Target, a GCN5 N-acetyltransferase from Rhizobium: MLVANWSGVPAGCIGFNAFDAQAGEIHKFYVDPAFRGRRIGHALMAAALDAIRQAAHRTALAHTTIYMAQAVALYEAFAFRRCEPFRTVPEEVRHTEIFLSRSI

Starting binder, a nanobody (VHH): EVQLQASGGGLVQAGGSLRLSCAASRSIDNVIMMGWYRQAPGKQRELVASIFSDGMTIYPDSVKGRFAISRDNAENTVYLQMNSLKPEDTAVYYCNTLLDDGNSFWGQGTQVTVSS

Predicted structure:
């Protein structure tokens, strides 16, 4: 879990872990609404992708929902592309789930 | 071409402090962030602190409240203040820069050893 600080105040977080030997998966990506417009999400994403690369992964994975439009836009701005599901999800929520990947 | 020079490592008892320095040979115009990674034997390299050009900082939970990154733009130098050191902080510490094209430059490592 990485935590971003603006003027000493926590402003957002991003988590990641190994999905497998080749891929790291991003989790728990959150930016406090009070700090929107300060590029906190961009900073967190840049740091997480660098850390995934330094852990010798070649692919970054993300799993989110259609309700997280700002997160989806940020993933796509960092060259993530929508991809086939890399895990099984319950049928009743399949339409809301978005899977993304990018090479590193 | 930019060279990074890391220094300030050493042996310290648990609860102690060290300050690491990373000096760049010149200003870097397209730097997104500068930071510190560490690698212990048999483990993968992990991020311990980053600082962005606008002063934003990023830390993992494992060092939160104990480590502080800062920079001196006039000297092209980034510092890592490490307080309340624990034996699990024992590692080789590397500084790096990340450029806007995705490339990184790395310094030589400096050994930090925390004895109990």
């Amino acid at each position: 879990m990485l935590v971003a600080n603006w003027s000493g105040v926590p402003a957002g977080c991003i988590g990641f872990n190994a999905f497998d030997a080749q891929a790291g998966e991003i989790h728990k990506f959150y930016v406090d609404p009070a700090f929107r417009g300060r590029r906190i999400g961009h900073a967190l994403m840049a740091a997480a992708l660098d850390a995934i690369r330094q852990a010798a992964h070649r692919t970054a994975l993300a799993h989110t929902t259609i309700y997280m439009a700002q997160a989806v836009a940020l993933y796509e701005a960092f060259a993530f592309r929508r991809c086939e599901p890399f895990r099984t999800v319950p049928e009743e929520v399949r339409h809301t789930e978005i899977f993304l990947s990018r090479s590193i | 071409e930019v060279q990074l020079q890391a220094s300030g490592g050493g042996l310290v008892q648990a609860g102690g402090s060290l300050r690491l320095s990373c000096a760049a040979s010149r200003s870097i115009d397209n730097v997104i962030m500068m930071g510190w990674y560490r690698q212990a034997p048999g483990k993968q390299r992990e991020l311990v602190a980053s600082i962005f050009s606008d002063g934003m900082t990023i830390y993992p939970d494992s060092v939160k409240g104990r480590f502080a990154i800062s920079r001196d733009n006039a000297e092209n130098t980034v510092y890592l203040q490490m307080n309340s050191l624990k034996p699990e902080d024992t590692a080789v510490y590397y500084c790096n820069t990340l450029l806007d094209d995705g490339n990184s430059f790395w310094g030589q490592g400096t050994q930090v050893t925390v004895s109990s």

The site combined the target's N-terminal strand, Leu2 to Trp6, with a helix running from Ile40 to Ala55. The binder's CDR2 paired with the strand through backbone hydrogen bonds from Thr57 and Tyr59, while its Met56 and Ile58 side chains packed between strand and helix. CDR1, CDR3 and several framework residues met the helix farther along, around target Asp50 and Gln54. Numbering is sequential along each chain and follows no antibody scheme. All structures and outcomes here are computed predictions, untested by experiment.

The starting binder served as the first template, the best design so far on which edits were made. Design 1 introduced Met56Tyr in CDR2, where methionine had packed against target Trp6, Ile40 and Ala43. The predicted consequence for complex formation was a large loss. The variant could not be placed on the target with confidence, perhaps because a rigid, polar-tipped ring did not fit the hydrophobic space that a flexible chain had filled. Met56 stayed.

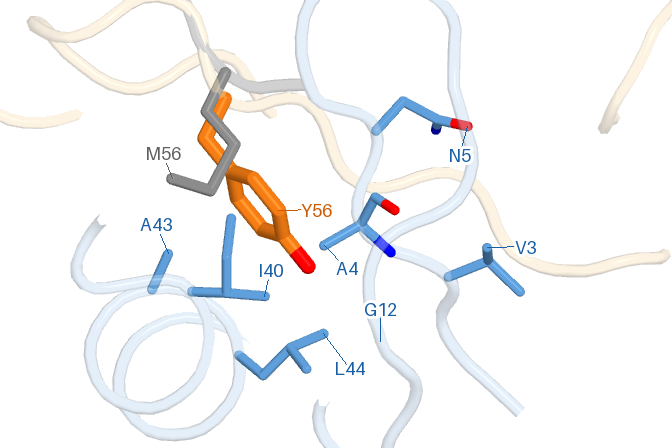
Met56Tyr laid onto the template's pose, with the old side chain gray, the new one orange, and target residues including Ala4, Ile40 and Ala43 blue. Here and below, any dashes link polar atoms that lie close in one sampled model; a bond that most other predictions lack is treated as absent in the text.

Design 2 carried Met33Phe/Asp54Ser. Met33 in CDR1 had touched target Ala47 and Asp50, and Asp54 in CDR2 had touched target Trp6. The pair was a predicted gain for binding and became the template. Both new residues kept the same partners. A flat ring may have covered the helix better, or removing a charge beside Trp6 may have helped, but the two contributions were not separated.

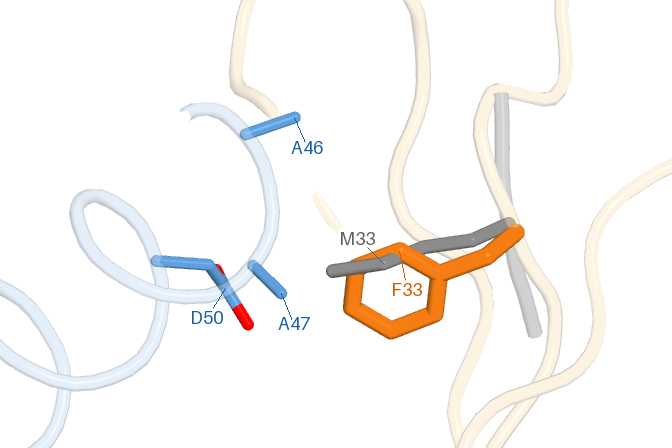
Met33Phe beside target Ala46, Ala47 and Asp50.

Design 3 made Phe33Leu, replacing the ring that lay on target Ala47 and Asp50. The expectation from modelling was that this weakened binding. Leu33 held no steady contact with the target, which suggested that it lacked the reach of either methionine or phenylalanine. Phe33 was retained.

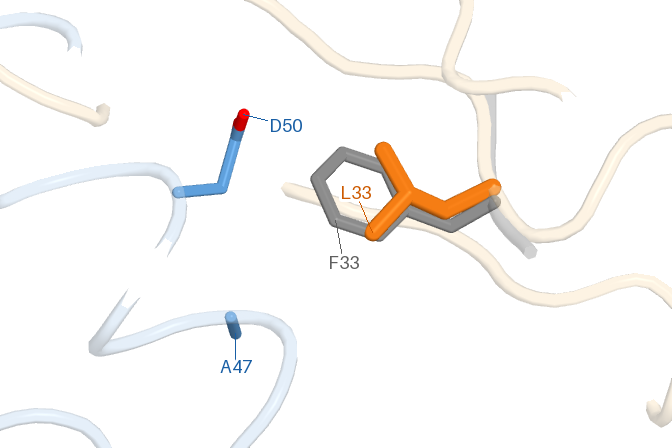
Phe33Leu with target Ala47 and Asp50.

Design 4 made Tyr59Asn in CDR2, at a residue whose backbone hydrogen-bonded to that of target Val3. So edited, the binder was predicted to hold the target about as strongly as before. Asn59 kept the backbone bond, and both it and binder Thr57 gained hydrogen bonds to target Asn5. Such bonds may only have repaid the cost of displacing water from the polar groups. The template was unchanged.

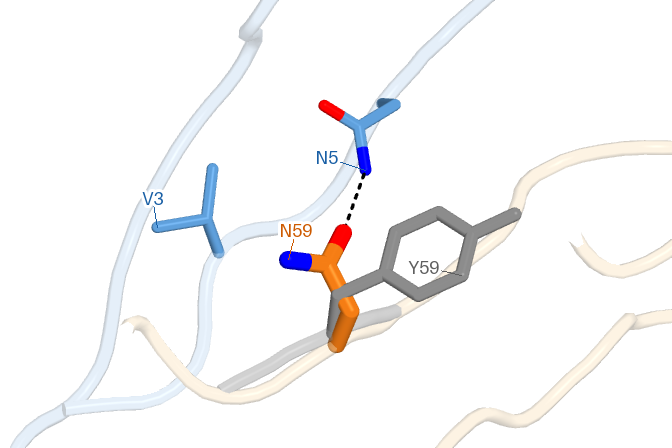
Tyr59Asn alongside target Val3 and Asn5.

Design 5 tried Tyr59Met at the same position opposite target Val3. In the model, the edit made the binder engage the target much as before, and it was not adopted. Met59 also preserved the backbone bond, implying that the main chain mattered more here than the tyrosine ring.

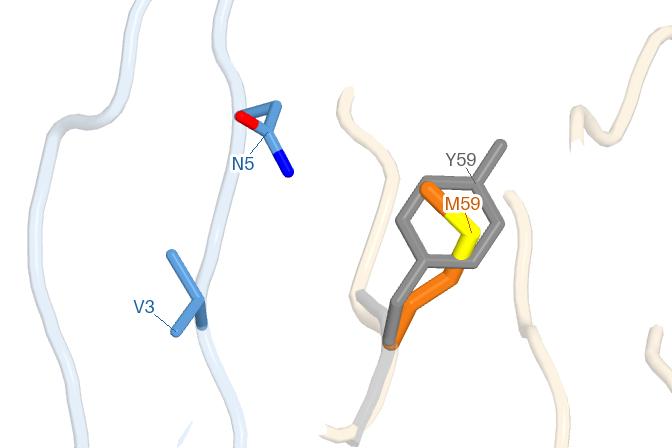
Tyr59Met alongside target Val3 and Asn5.

Design 6 combined Ile32Pro/Tyr59Thr. Ile32 in CDR1 had only grazed target Ala46, while Tyr59 had paired with target Val3. The computed result for the complex was a large loss, and both edits were dropped. Thr59 kept the pairing, but Pro32 made no lasting contact. Binder Phe33 lost target Asp50, and binder Arg45 picked up target Gln54. Proline may have distorted CDR1 and shifted its neighbor, although threonine could also have contributed.

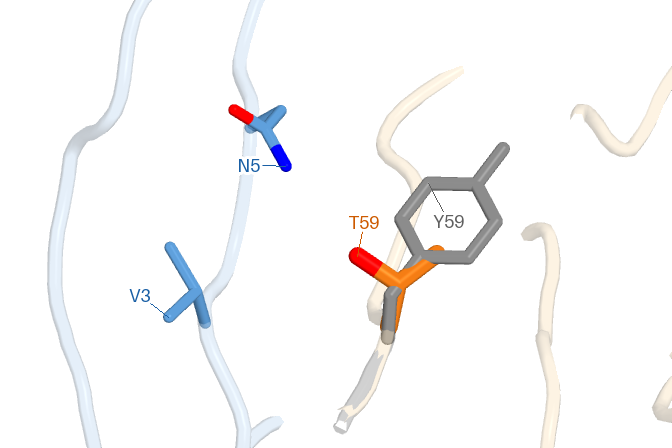
The Tyr59Thr edit with target Val3 and Asn5.

Design 7 made Ile58Leu in CDR2. Isoleucine had bridged Leu2 and Ala4 on the target's strand and Ala43, Leu44 and Ala47 on its helix. The edit was predicted to be roughly binding-neutral. Leu58 packed only on the strand, against Leu2, Val3 and Ala4, and binder Met56 traded target Ala43 for Ala4. The hydrophobic packing apparently shifted without much net cost. The template kept Ile58.

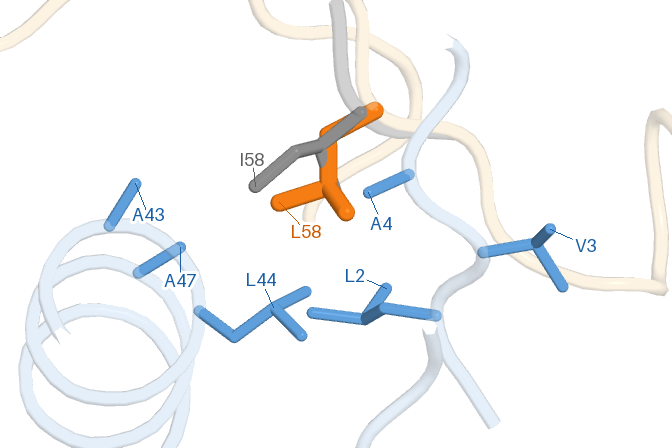
Ile58Leu among target Leu2, Val3, Ala4, Ala43, Leu44 and Ala47.

Design 8 made Met56Thr, changing the side chain that met target Trp6, Ile40 and Ala43. The prediction was that this greatly weakened binding. No reliable bound arrangement emerged, and the edit was discarded. Threonine, short, polar and branched near the backbone, probably could not span the hydrophobic space between strand and helix.

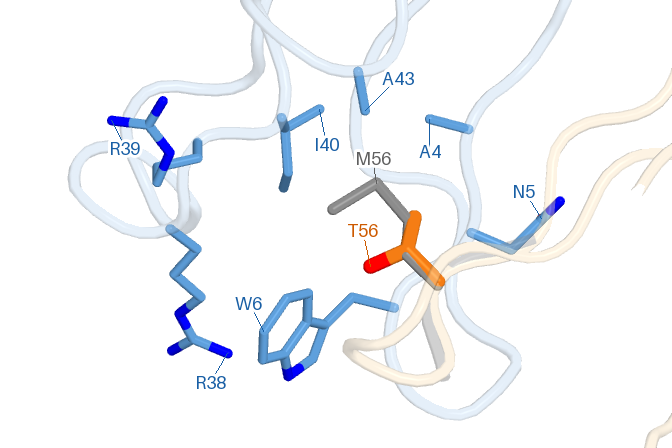
Met56Thr laid onto the template's pose, near target Trp6, Ile40 and Ala43.

Design 9 carried Ile58Met/Tyr59Ile, altering both the bridge from strand to helix and the residue paired with target Val3. With these edits, the binder was expected to bind far less strongly, so neither was kept. Met58 lost target Leu2 but held its other partners, Ile59 kept the backbone bond, and binder Met56 gained target Ala4. These modest changes did not explain so large a loss or show which edit caused it.

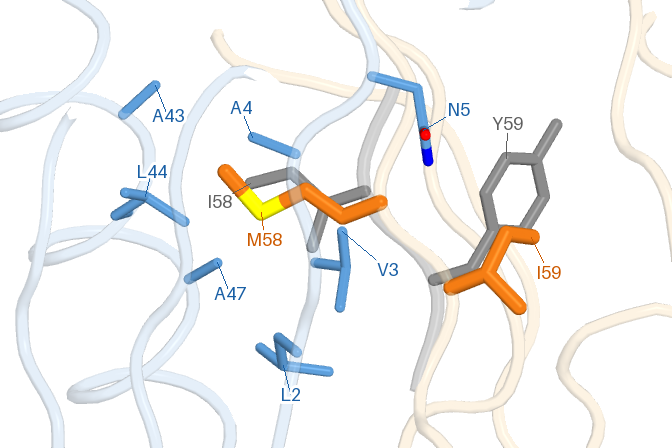
Ile58Met/Tyr59Ile with target Leu2 to Asn5, Ala43, Leu44 and Ala47.

Design 10 made Gly55Val, at a CDR2 glycine that had no consistent contact with the target. The edit made the binder a better predicted partner and joined the template. Val55 packed against target Trp6 and formed a backbone hydrogen bond with target Ser7. Valine favors extended conformations, so it plausibly lengthened the strand pairing while covering part of the tryptophan ring.

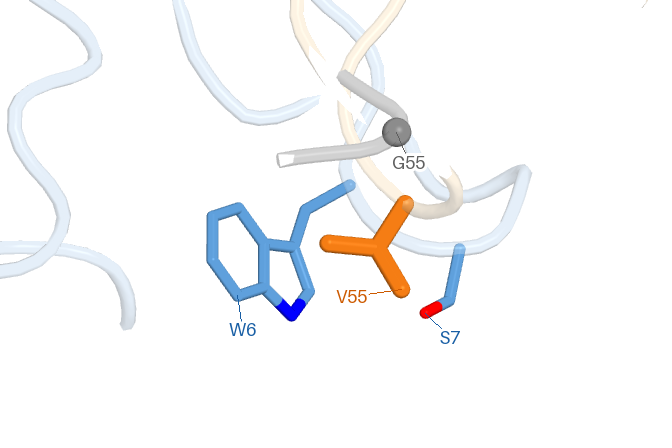
Gly55Val next to target Trp6 and Ser7.

Design 11 made Gly102Trp in CDR3, where glycine had just brushed target Arg53. The modelled consequence for complex formation was a gain, and this became the template. Trp102 lay against target Ala46, Leu49, Asp50 and Phe78, and its backbone hydrogen-bonded to Arg53. The large indole probably buried a mostly hydrophobic patch that glycine had left open.

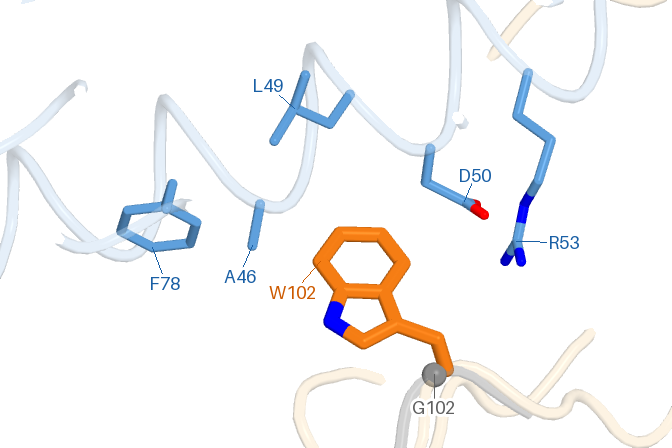
Gly102Trp with target Ala46, Leu49, Asp50, Arg53 and Phe78.

Design 12 combined Ile58Tyr/Tyr59Val. Ile58 had sat among target Leu2, Ala4, Ala43, Leu44 and Ala47, with Tyr59 bonded to target Val3. The pair was a heavy predicted loss for binding and was set aside. The binder found no convincing position on the target. Tyrosine may have been too bulky for the space at 58, but its effect could not be separated from valine's.

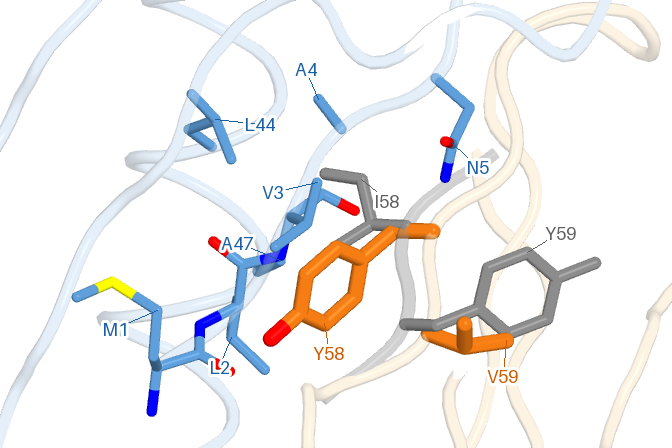
Ile58Tyr/Tyr59Val laid onto the template's pose, near target Leu2, Val3, Ala4, Leu44 and Ala47.

Design 13 carried Met56Thr/Trp102Gly. Met56 had contacted target Trp6, Ile40 and Ala43, and Trp102 had covered the patch around target Leu49 and Phe78. Modelling suggested that the edits sharply weakened binding, and the template stood. Thr56 only skimmed its surroundings, and Gly102 scarcely reached target Arg53. Binder Phe33 lost target Ala47, while binder Phe52 gained target Ala46. Given the earlier single edits, lost packing at both 56 and 102 probably contributed.

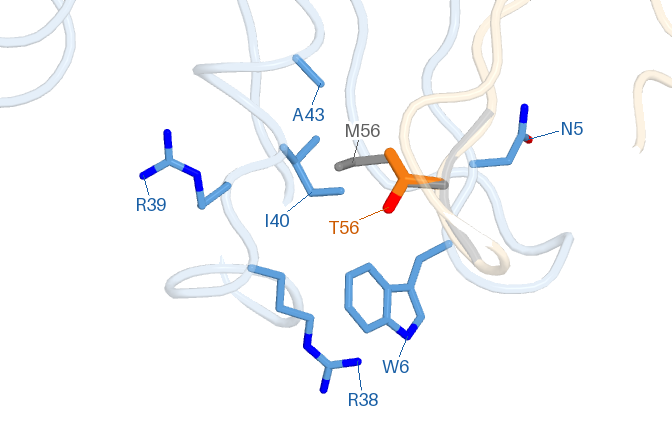
The Met56Thr edit with target Asn5, Trp6, Ile40 and Ala43.

Design 14 made Met56Leu, again at the residue facing target Trp6, Ile40 and Ala43. Edited this way, the binder was predicted to bind about as strongly. Leu56 kept Trp6 and Ala43 but not Ile40, and binder Phe33 lost target Ala47. A medium-sized aliphatic chain seemed sufficient where tyrosine and threonine had not been. Methionine remained in the template.

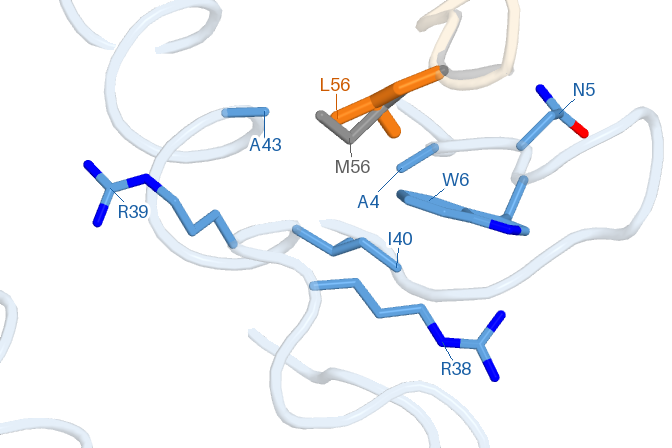
Met56Leu with target Trp6, Ile40 and Ala43.

Design 15 combined Val55Gly/Met56Thr. Val55 had engaged target Trp6 and Ser7, and Met56 had reached from Trp6 to the helix. The edits made for a far worse predicted binder, with no dependable pose, and were not kept. Trp102 apparently could not compensate for losing both of these CDR2 side chains.

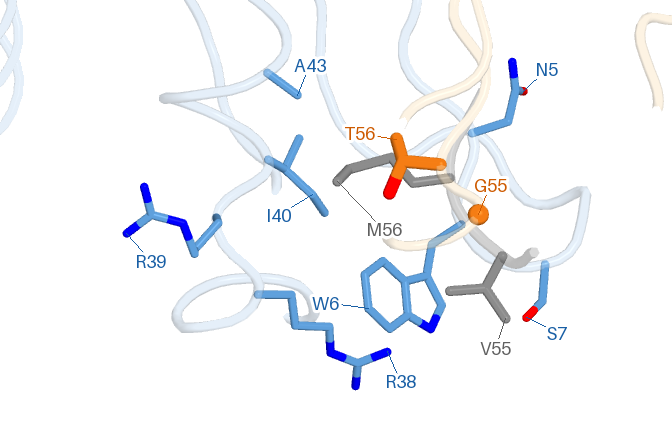
Val55Gly/Met56Thr laid onto the template's pose, near target Trp6, Ser7, Ile40 and Ala43.

Design 16 made Val55Trp, where valine had packed against target Trp6 and bonded to the backbone of Ser7. The computed effect on complex formation was essentially nil, so valine stayed. Trp55 made the same contacts. The advantage over glycine therefore seemed to come from the backbone bond and some cover for Trp6, with extra bulk adding little.

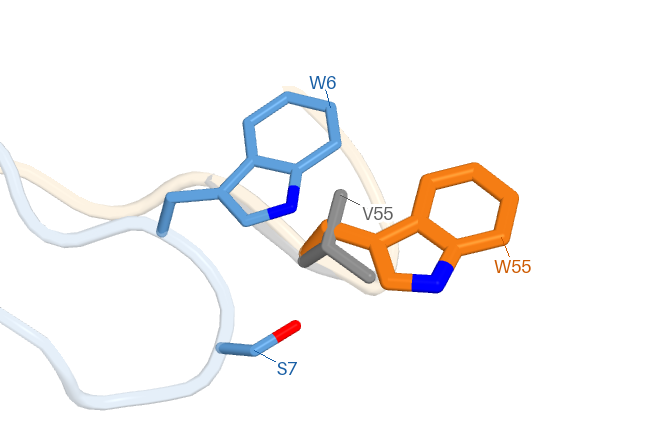
Val55Trp next to target Trp6 and Ser7.

The best overall was design 11, carrying Met33Phe/Asp54Ser/Gly55Val/Gly102Trp. It was predicted to bind far better than the starting nanobody, with a confidently modelled interface.

Its sequence: EVQLQASGGGLVQAGGSLRLSCAASRSIDNVIFMGWYRQAPGKQRELVASIFSSVMTIYPDSVKGRFAISRDNAENTVYLQMNSLKPEDTAVYYCNTLLDDWNSFWGQGTQVTVSS

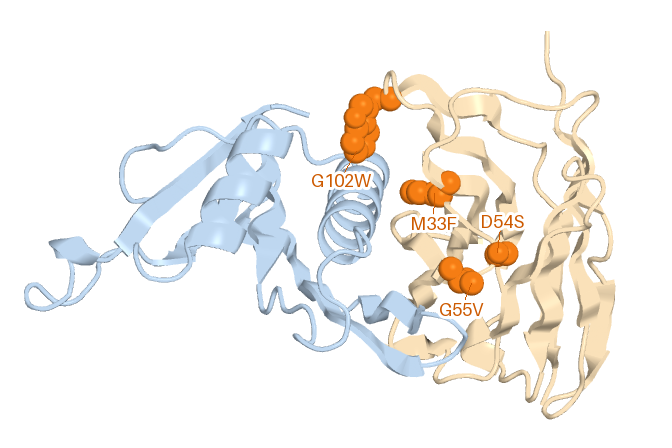
The whole final complex, with the target pale blue, the binder pale orange, and the side chains that differ from the start as orange spheres.

For this target, the predictions favored a CDR2 that paired with the N-terminal strand and the residues flanking it, through the backbones of binder positions 55, 57 and 59, continued by framework Asp61. Valine or tryptophan served at 55. The space between strand and helix called for medium-sized hydrophobic side chains: methionine or leucine at 56, and isoleucine or leucine at 58. Along the helix, the favored binder had phenylalanine at 33, adopted together with Ser54, and tryptophan at 102 reaching target Leu49 and Phe78. Framework Tyr37, Gln44 and Trp106 also held the helix but were never varied.

The predictions argued against threonine or tyrosine at 56, leucine at 33, and glycine at 55 or 102. Position 59 accepted tyrosine, asparagine or methionine, and added hydrogen bonding there brought no clear benefit. Proline at 32, methionine or tyrosine at 58, and the beta-branched threonine, isoleucine and valine at 59 appeared only in paired edits with large predicted losses, so each warranted caution without being established as the cause.